The target was phage major capsid protein E from Bacteroidota.

Target sequence: MPRNFPEAWQSRVRELLSTTHVADFLDGIPELDAQIMVDPVTDQNTIHIPLETFTPDVLINNTTYPIEVQDHDDGTKTVNLDKYQTKATRISEDQALGASYDKIDSASRGHVKAINRDKYKKAIHALAPAAHSTSTPVIALAPNYTAEDVYKKIVALKGAFDKMEVPAEGRRLNLAPDHANALLTSEKYSAALYADKQSGKISGILAGFKVYGYVGGPYFTTAGTKVAFKAVPGATDKVASVAFYEDNVGKKTGILKQYYDAPTTTNQANLLNYRHYFIVLPIKQEAIGAIYESA

Starting binder: SRRMYEERLAEVQEQERQLEEALENGGGSAPLPFSSSNPNLRALARRLQEAAANGNIRKMRKLLMIIRAARRYLRWMLEQEDQ

Modelled complex:
């Protein structure tokens, strides 16, 4: 049996969390500087995000004194971290010797992988707008689109972000698989995306957006509305490409706990599960966009 | 959806194989006919057929690089879904 001390397990699991099934569209985005407040009764994990909404008045060529004092009144946004819990895994002591020695480590990797899969899917889903607005552009891509059509819609997203005065640096775009595939199979646009010679991972810059290829993006209806997280997509719903601004991303990683039950006289198996808190959201409902496939 | 991408990978792999064989045989010979329900793959195949018909070896090698990049991406994309 591997060494099973709580401290050694916690360190191993934290390492797995940071290295297993990690999505790169969040790379370089810092943790929110907010303290996690834990309710001792409900175990709810809450953060308060200060909003920088204060804009001081500027007086130009002022001749009136004393200058009026203007109060600084910033608000806060309160957010609950999502709770991810895995169902317990039974590891029976009846397992054959050669088949069972790595089962606890394999189960741990499986639990971390499942948590990471769900939390990054929810993260990219949260970074996509629910529907079109002037501040959250959602742009249609007609059926039988070409690579040029995909690129033109990315340029339209750029134009919308420019109009909102989103800084040119820090714009990110997660390409849906079909949109990336269209661009990569195009003689004209394939040079704009790099597919790594060993892994095939895509990267590059399209219309000022740093490109990512996370496959777990959100579904959109053909009417341009985001399908709810984990809802079963309809027959015509397709994965959308998601654009966002990195400084508008709030990310907070909470605690990771491992729960372990040793075998008992009546239950001759090890039981293992995990609890993790994590949140990603756009701080403001602006500078987020999507490209979806219309009817 | 996963089935569709597996079929697309198989189509790209077959196109790659045919183009490699044509280039090893000195070029200028047309690859076997290729068809796909995907409009971007049909457009790529059309460009390949035109290059082969014109004996344009340089263009055929460029298209091979594009096909190889698409194959690598599709494999990577499908591997992400397996994780």

All structures and binding changes described here came from computation, not experiment.

## Round 1: W76 and Q80

The substitutions W76->Y and Q80->E, in the binder's third helix, ranked lower than the starting design. W76 had lain against target loop residues S199, G200, K201 and G213, and the smaller tyrosine no longer reached G213. E80 still touched target V215 but lost the glutamine's hydrogen bond to the G213 backbone, plausibly because a carboxylate cannot donate one. Either change could have been responsible.

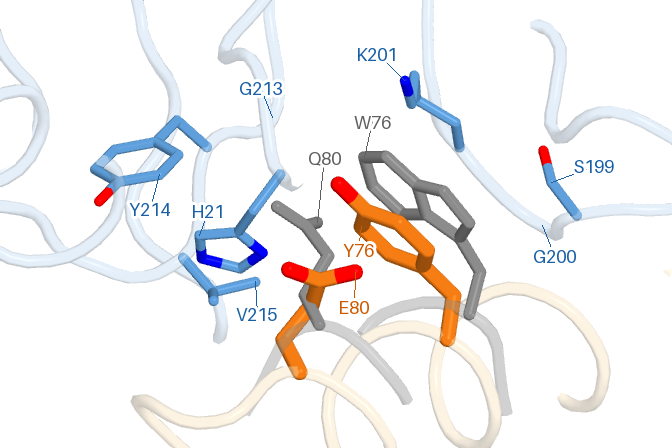
W76->Y and Q80->E, with old side chains in gray, new ones in orange, and target residues including S199, K201, G213 and V215 in blue. Each close-up shows one of several predicted models, with close polar atoms joined by dashes; a bond that most other predictions lack is treated as absent in the text.

## Round 2: R72, Y73 and Q83

Combining R72->W, Y73->N and Q83->H gave a large predicted loss. R72 had hydrogen-bonded to the target backbone at A195 and D196, whereas tryptophan only grazed S199 and G200. Y73 had covered a mostly nonpolar target patch of A180, N181, L184 and I202. Asparagine offered just a hydrogen bond to N181, probably a poor trade for that packing. At the binder's tail, H83 left target H21 and brushed R117.

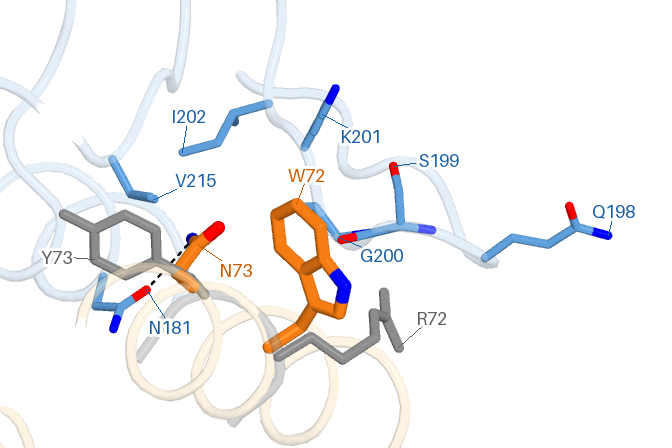
Y73->N and R72->W near target N181, S199, G200 and I202, with the old binder overlaid on the new pose.

## Round 3: E7, N40 and K62

With E7->A, N40->H and K62->E, computed binding went down sharply. The variant could not be placed reliably, so its contacts were unknown. Previously, E7 had made no lasting contact, N40 had bonded to the backbone of target A147, and K62 had lightly touched target E187. A glutamate near E187 may have been repelled, but this round could not separate the substitutions.

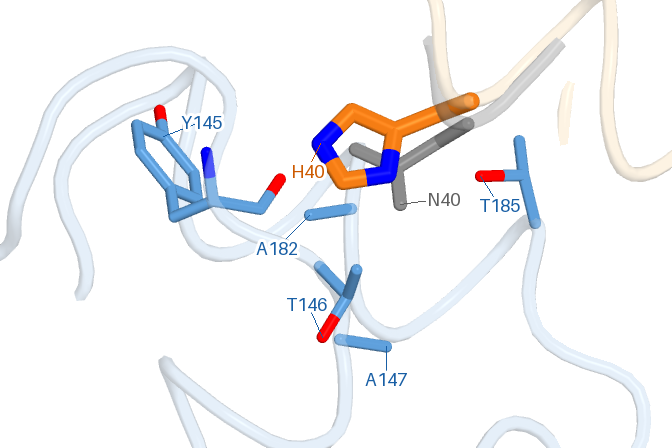
N40->H overlaid on the earlier pose, beside target Y145, T146, A147 and A182.

## Round 4: R72

R72->Y alone was predicted to bind worse. Tyrosine preserved the packing against target K197 but gave up the hydrogen bonds to the backbone of A195 and D196. Arginine's long, flexible side chain, tipped with hydrogen-bond donors, appeared better suited to this loop than a rigid ring.

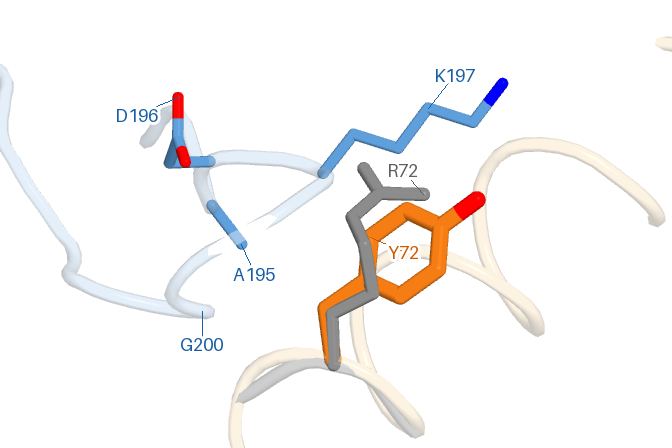
R72->Y beside target A195, D196 and K197.

## Round 5: K62 and R72

Pairing K62->V with R72->Y ranked far worse than the starting design, still the current lead. No dependable pose emerged. Since R72->Y alone had cost less, K62->V probably added to the damage, perhaps by removing a positive charge near target E187 or because valine favors helices less than lysine does.

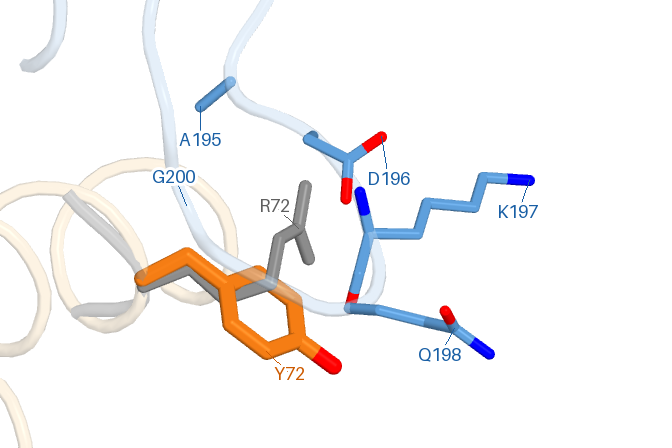
R72->Y overlaid on the earlier pose, near target A195, D196 and K197.

## Round 6: N40

N40->H, made alone in the binder's second helix, produced a predicted gain and became the current lead. Asparagine had bonded to the backbone of target A147 and touched A182. Histidine dropped that bond but rested against Y145, T146 and A182, suggesting that the ring's broader contact was worth more. The loss in round 3 therefore seemed to involve E7->A, K62->E or both.

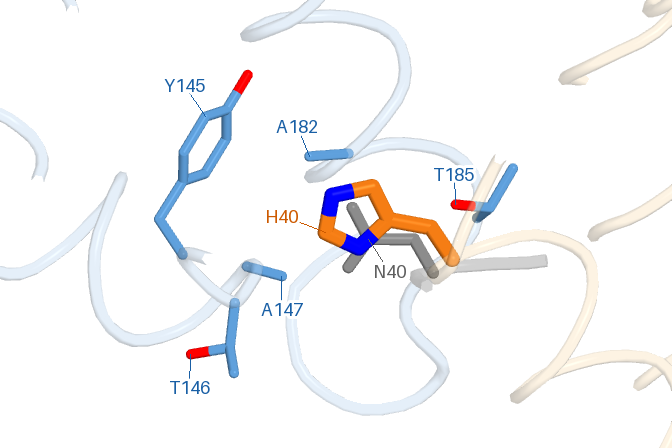
N40->H among target Y145, T146, A147 and A182.

## Round 7: L74

L74->Y left computed binding essentially unchanged and was not kept. Leucine had scarcely reached target N181, while tyrosine packed against it and formed a hydrogen bond. Binder N38 also gained a bond to N181, but binder Y5, R8 and K62 lost polar links to target D178, N181 and E187, respectively. The gains and losses may have cancelled.

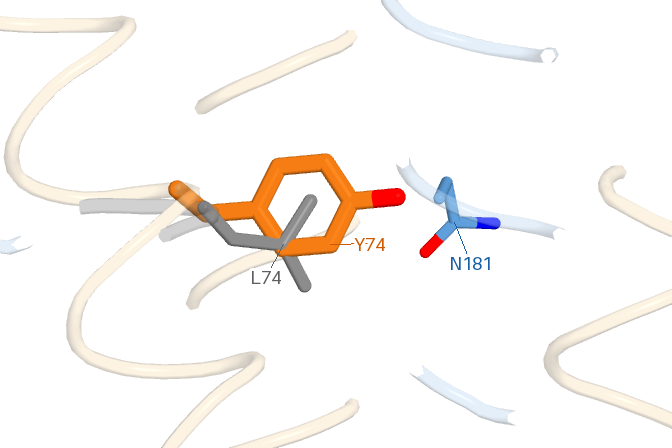
L74->Y next to target N181.

## Round 8: R72, Y73 and Q83

The set R72->Y, Y73->M and Q83->L ranked far lower than the current lead. Y72 lay along target A195, D196 and K197 without arginine's backbone bonds, and L83 exchanged a backbone hydrogen bond with target R117 for contact with V22. Methionine still covered the target patch around L184 and I202. The binder also shifted and shed polar contacts elsewhere, for which the packing apparently did not compensate.

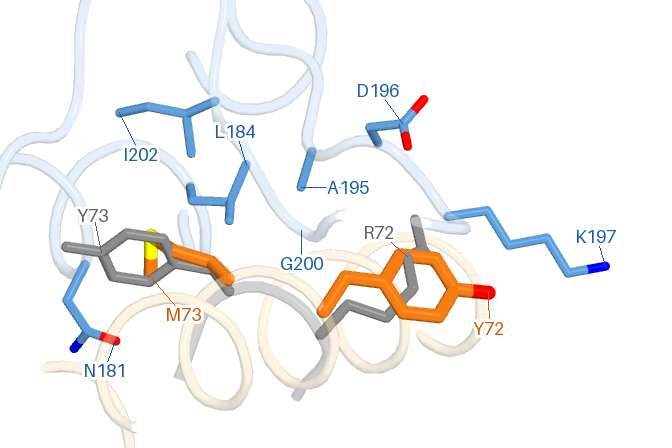
Y73->M and R72->Y with target L184, I202, D196 and K197.

## Round 9: L63 and Q83

After L63->Y and Q83->D, the design ranked about level, and neither substitution was carried forward. Tyrosine turned a marginal contact with target E187 into packing and a hydrogen bond, but binder R47 lost its salt bridge there, as though the side chains competed for the glutamate. The backbone hydrogen bond of binder residue 83 moved from target R117 to K113.

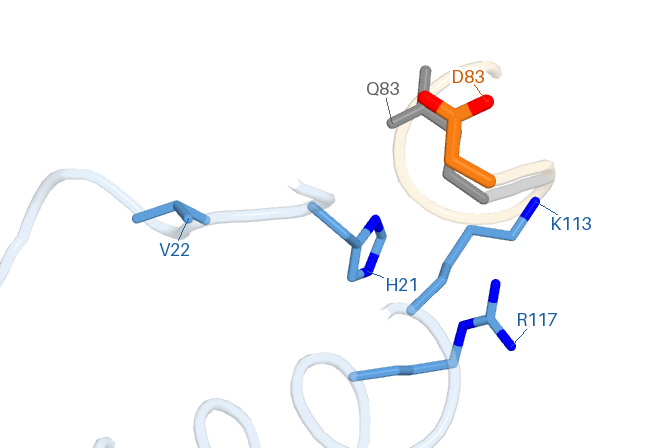
Q83->D near target H21, K113 and R117.

## Round 10: N38, A70 and Y73

With N38->D, A70->V and Y73->F, computed binding went up, and all three entered the current lead. D38 hydrogen-bonded to target N181, which asparagine had only skimmed. Valine pressed against target L184 and T185, where alanine had hardly reached. Phenylalanine held the target's A180, L184 and I202 patch and met N181, so the tyrosine hydroxyl seemed dispensable. Fuller nonpolar packing and the new bond were both plausible contributors.

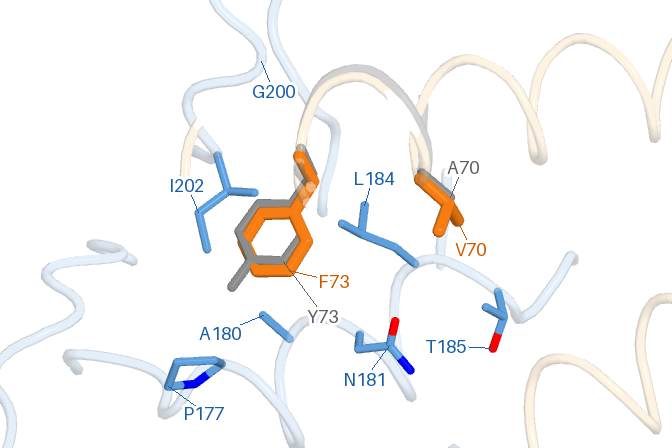
Y73->F and A70->V against target A180, N181, L184, T185 and I202.

## Round 11: L63, A69 and F73

L63->F, A69->V and F73->L together were predicted to bind much worse, and no trustworthy pose was found. In the current lead, L63 had leaned on target E187, A69 had sat close to target L184, S190 and A195, and F73 had spanned the nonpolar patch. Losing the ring at 73 or crowding position 69 might have mattered, but neither was tested alone.

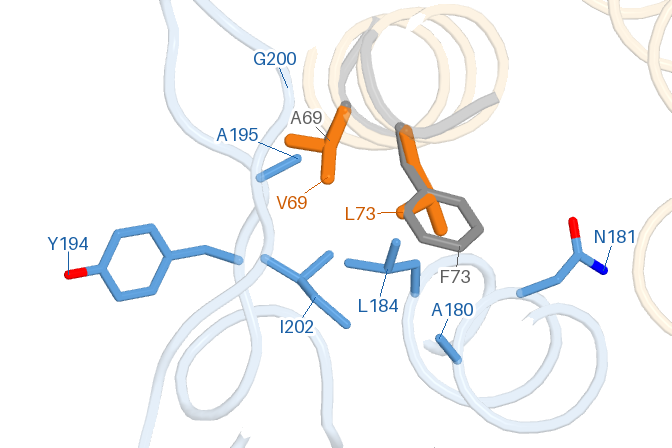
F73->L and A69->V overlaid on the earlier pose, near target A180, L184, A195 and I202.

## Round 12: A53 and I66

A53->D with I66->V ranked higher and became the current lead. Position 53 had no persistent target contact before or after, and valine touched target T185 and E187 just as isoleucine had. The contacts did not explain the gain.

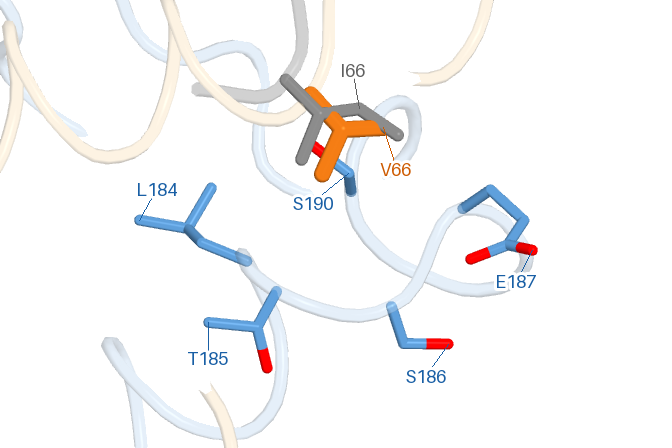
I66->V beside target T185 and E187.

## Round 13: P39 and K62

P39->H and K62->F brought a steep predicted loss. Histidine added contact with target N144 and a bond to the Y145 backbone, where proline had had no steady partner. Phenylalanine stayed against target E187 but lacked lysine's complementary charge, and binder V66 lost contact with E187. Removing that charge, or the proline's restraint near the start of the second helix, may have outweighed the added contacts.

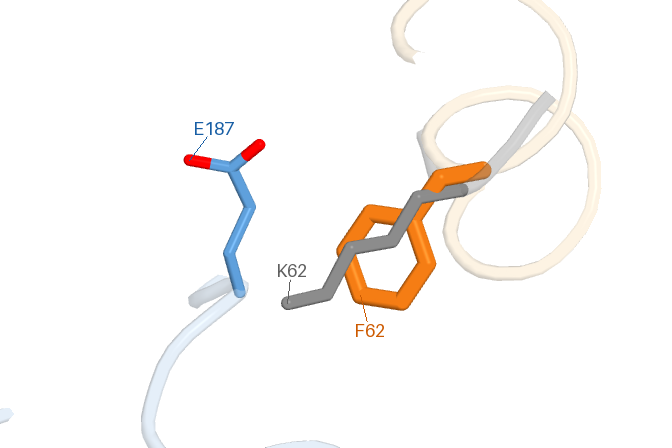
K62->F next to target E187.

## Round 14: F73, L74 and Q83

The variant carrying F73->Q, L74->A and Q83->D ranked much lower, and its placement was uncertain. L74 had only brushed target N181, and Q83->D had been tolerated alongside L63->Y. Suspicion thus fell mainly, without proof, on putting polar glutamine where phenylalanine had covered target L184 and I202.

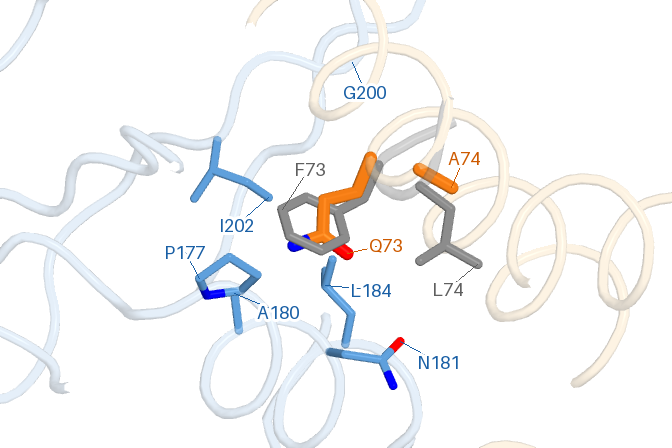
F73->Q and L74->A with target A180, N181, L184 and I202.

## Round 15: R47 and A69

R47->K and A69->N sent computed binding down. Arginine had formed a salt bridge with target E187 while bonding to the T185 backbone. Lysine, equally charged but shorter and lacking the branched tip, hardly reached E187. N69 gained packing on target A195, but nearby binder R72 lost its bond to the target D196 backbone, so either substitution could have contributed.

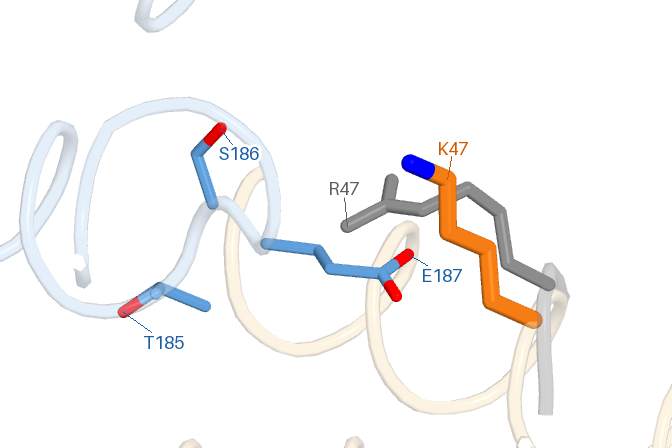
R47->K near target T185, S186 and E187.

## Round 16: L41 and L63

For L41->M with L63->E, the prediction was far weaker binding, with no reliable pose. L41 had made only glancing contact with target T185, whereas L63 had rested on target E187. Repulsion between the new glutamate and E187 was a reasonable explanation, though the methionine could not be excluded.

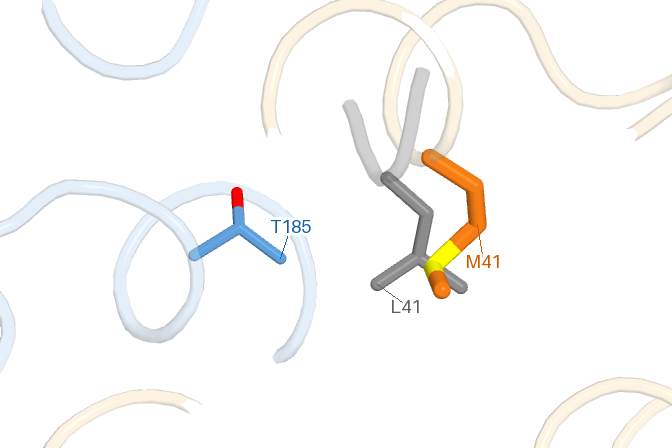
L41->M overlaid on the earlier pose, beside target T185.

## The final design

The best design came from round 12 and ranked far higher than the start. It carried N38->D, N40->H, A53->D, I66->V, A70->V and Y73->F, and its interface was predicted with confidence.

Final binder: SRRMYEERLAEVQEQERQLEEALENGGGSAPLPFSSSDPHLRALARRLQEAADNGNIRKMRKLLMVIRAVRRFLRWMLEQEDQ

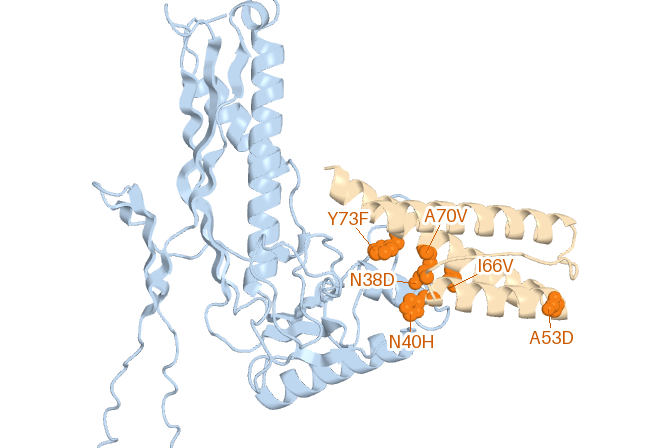
The final complex, with the target in pale blue, the binder in pale orange, and side chains that differ from the start as orange spheres.

## What the predictions favored

The binder's third helix carried most of the modelled interface. The predictions favored a nonpolar center, with phenylalanine at 73 over target A180, L184 and I202 and a compact valine at 70 against L184 and T185. Arginine at 72 was preferred for reaching the target backbone near D196. Tryptophan at 76 and glutamine at 80, tested only as a pair, supplied a broad ring and a hydrogen-bonding amide near target G213. Outside that helix, histidine at 40, against target Y145 and T146, was the only gain isolated to one substitution, while D38 offered an acceptor to target N181. Binder Y5 and R8 engaged target D178, and binder M77 covered target P177 and V215, but none was varied.

Around target E187, the favored binder kept positive side chains at 47, 59 and 62 and nonpolar ones at 63 and 66. The predictions argued against replacing R47 or R72, and most strongly against variants that removed K62, put an acid at 63 or lost the aromatic ring at 73, although those last changes were always accompanied by other substitutions.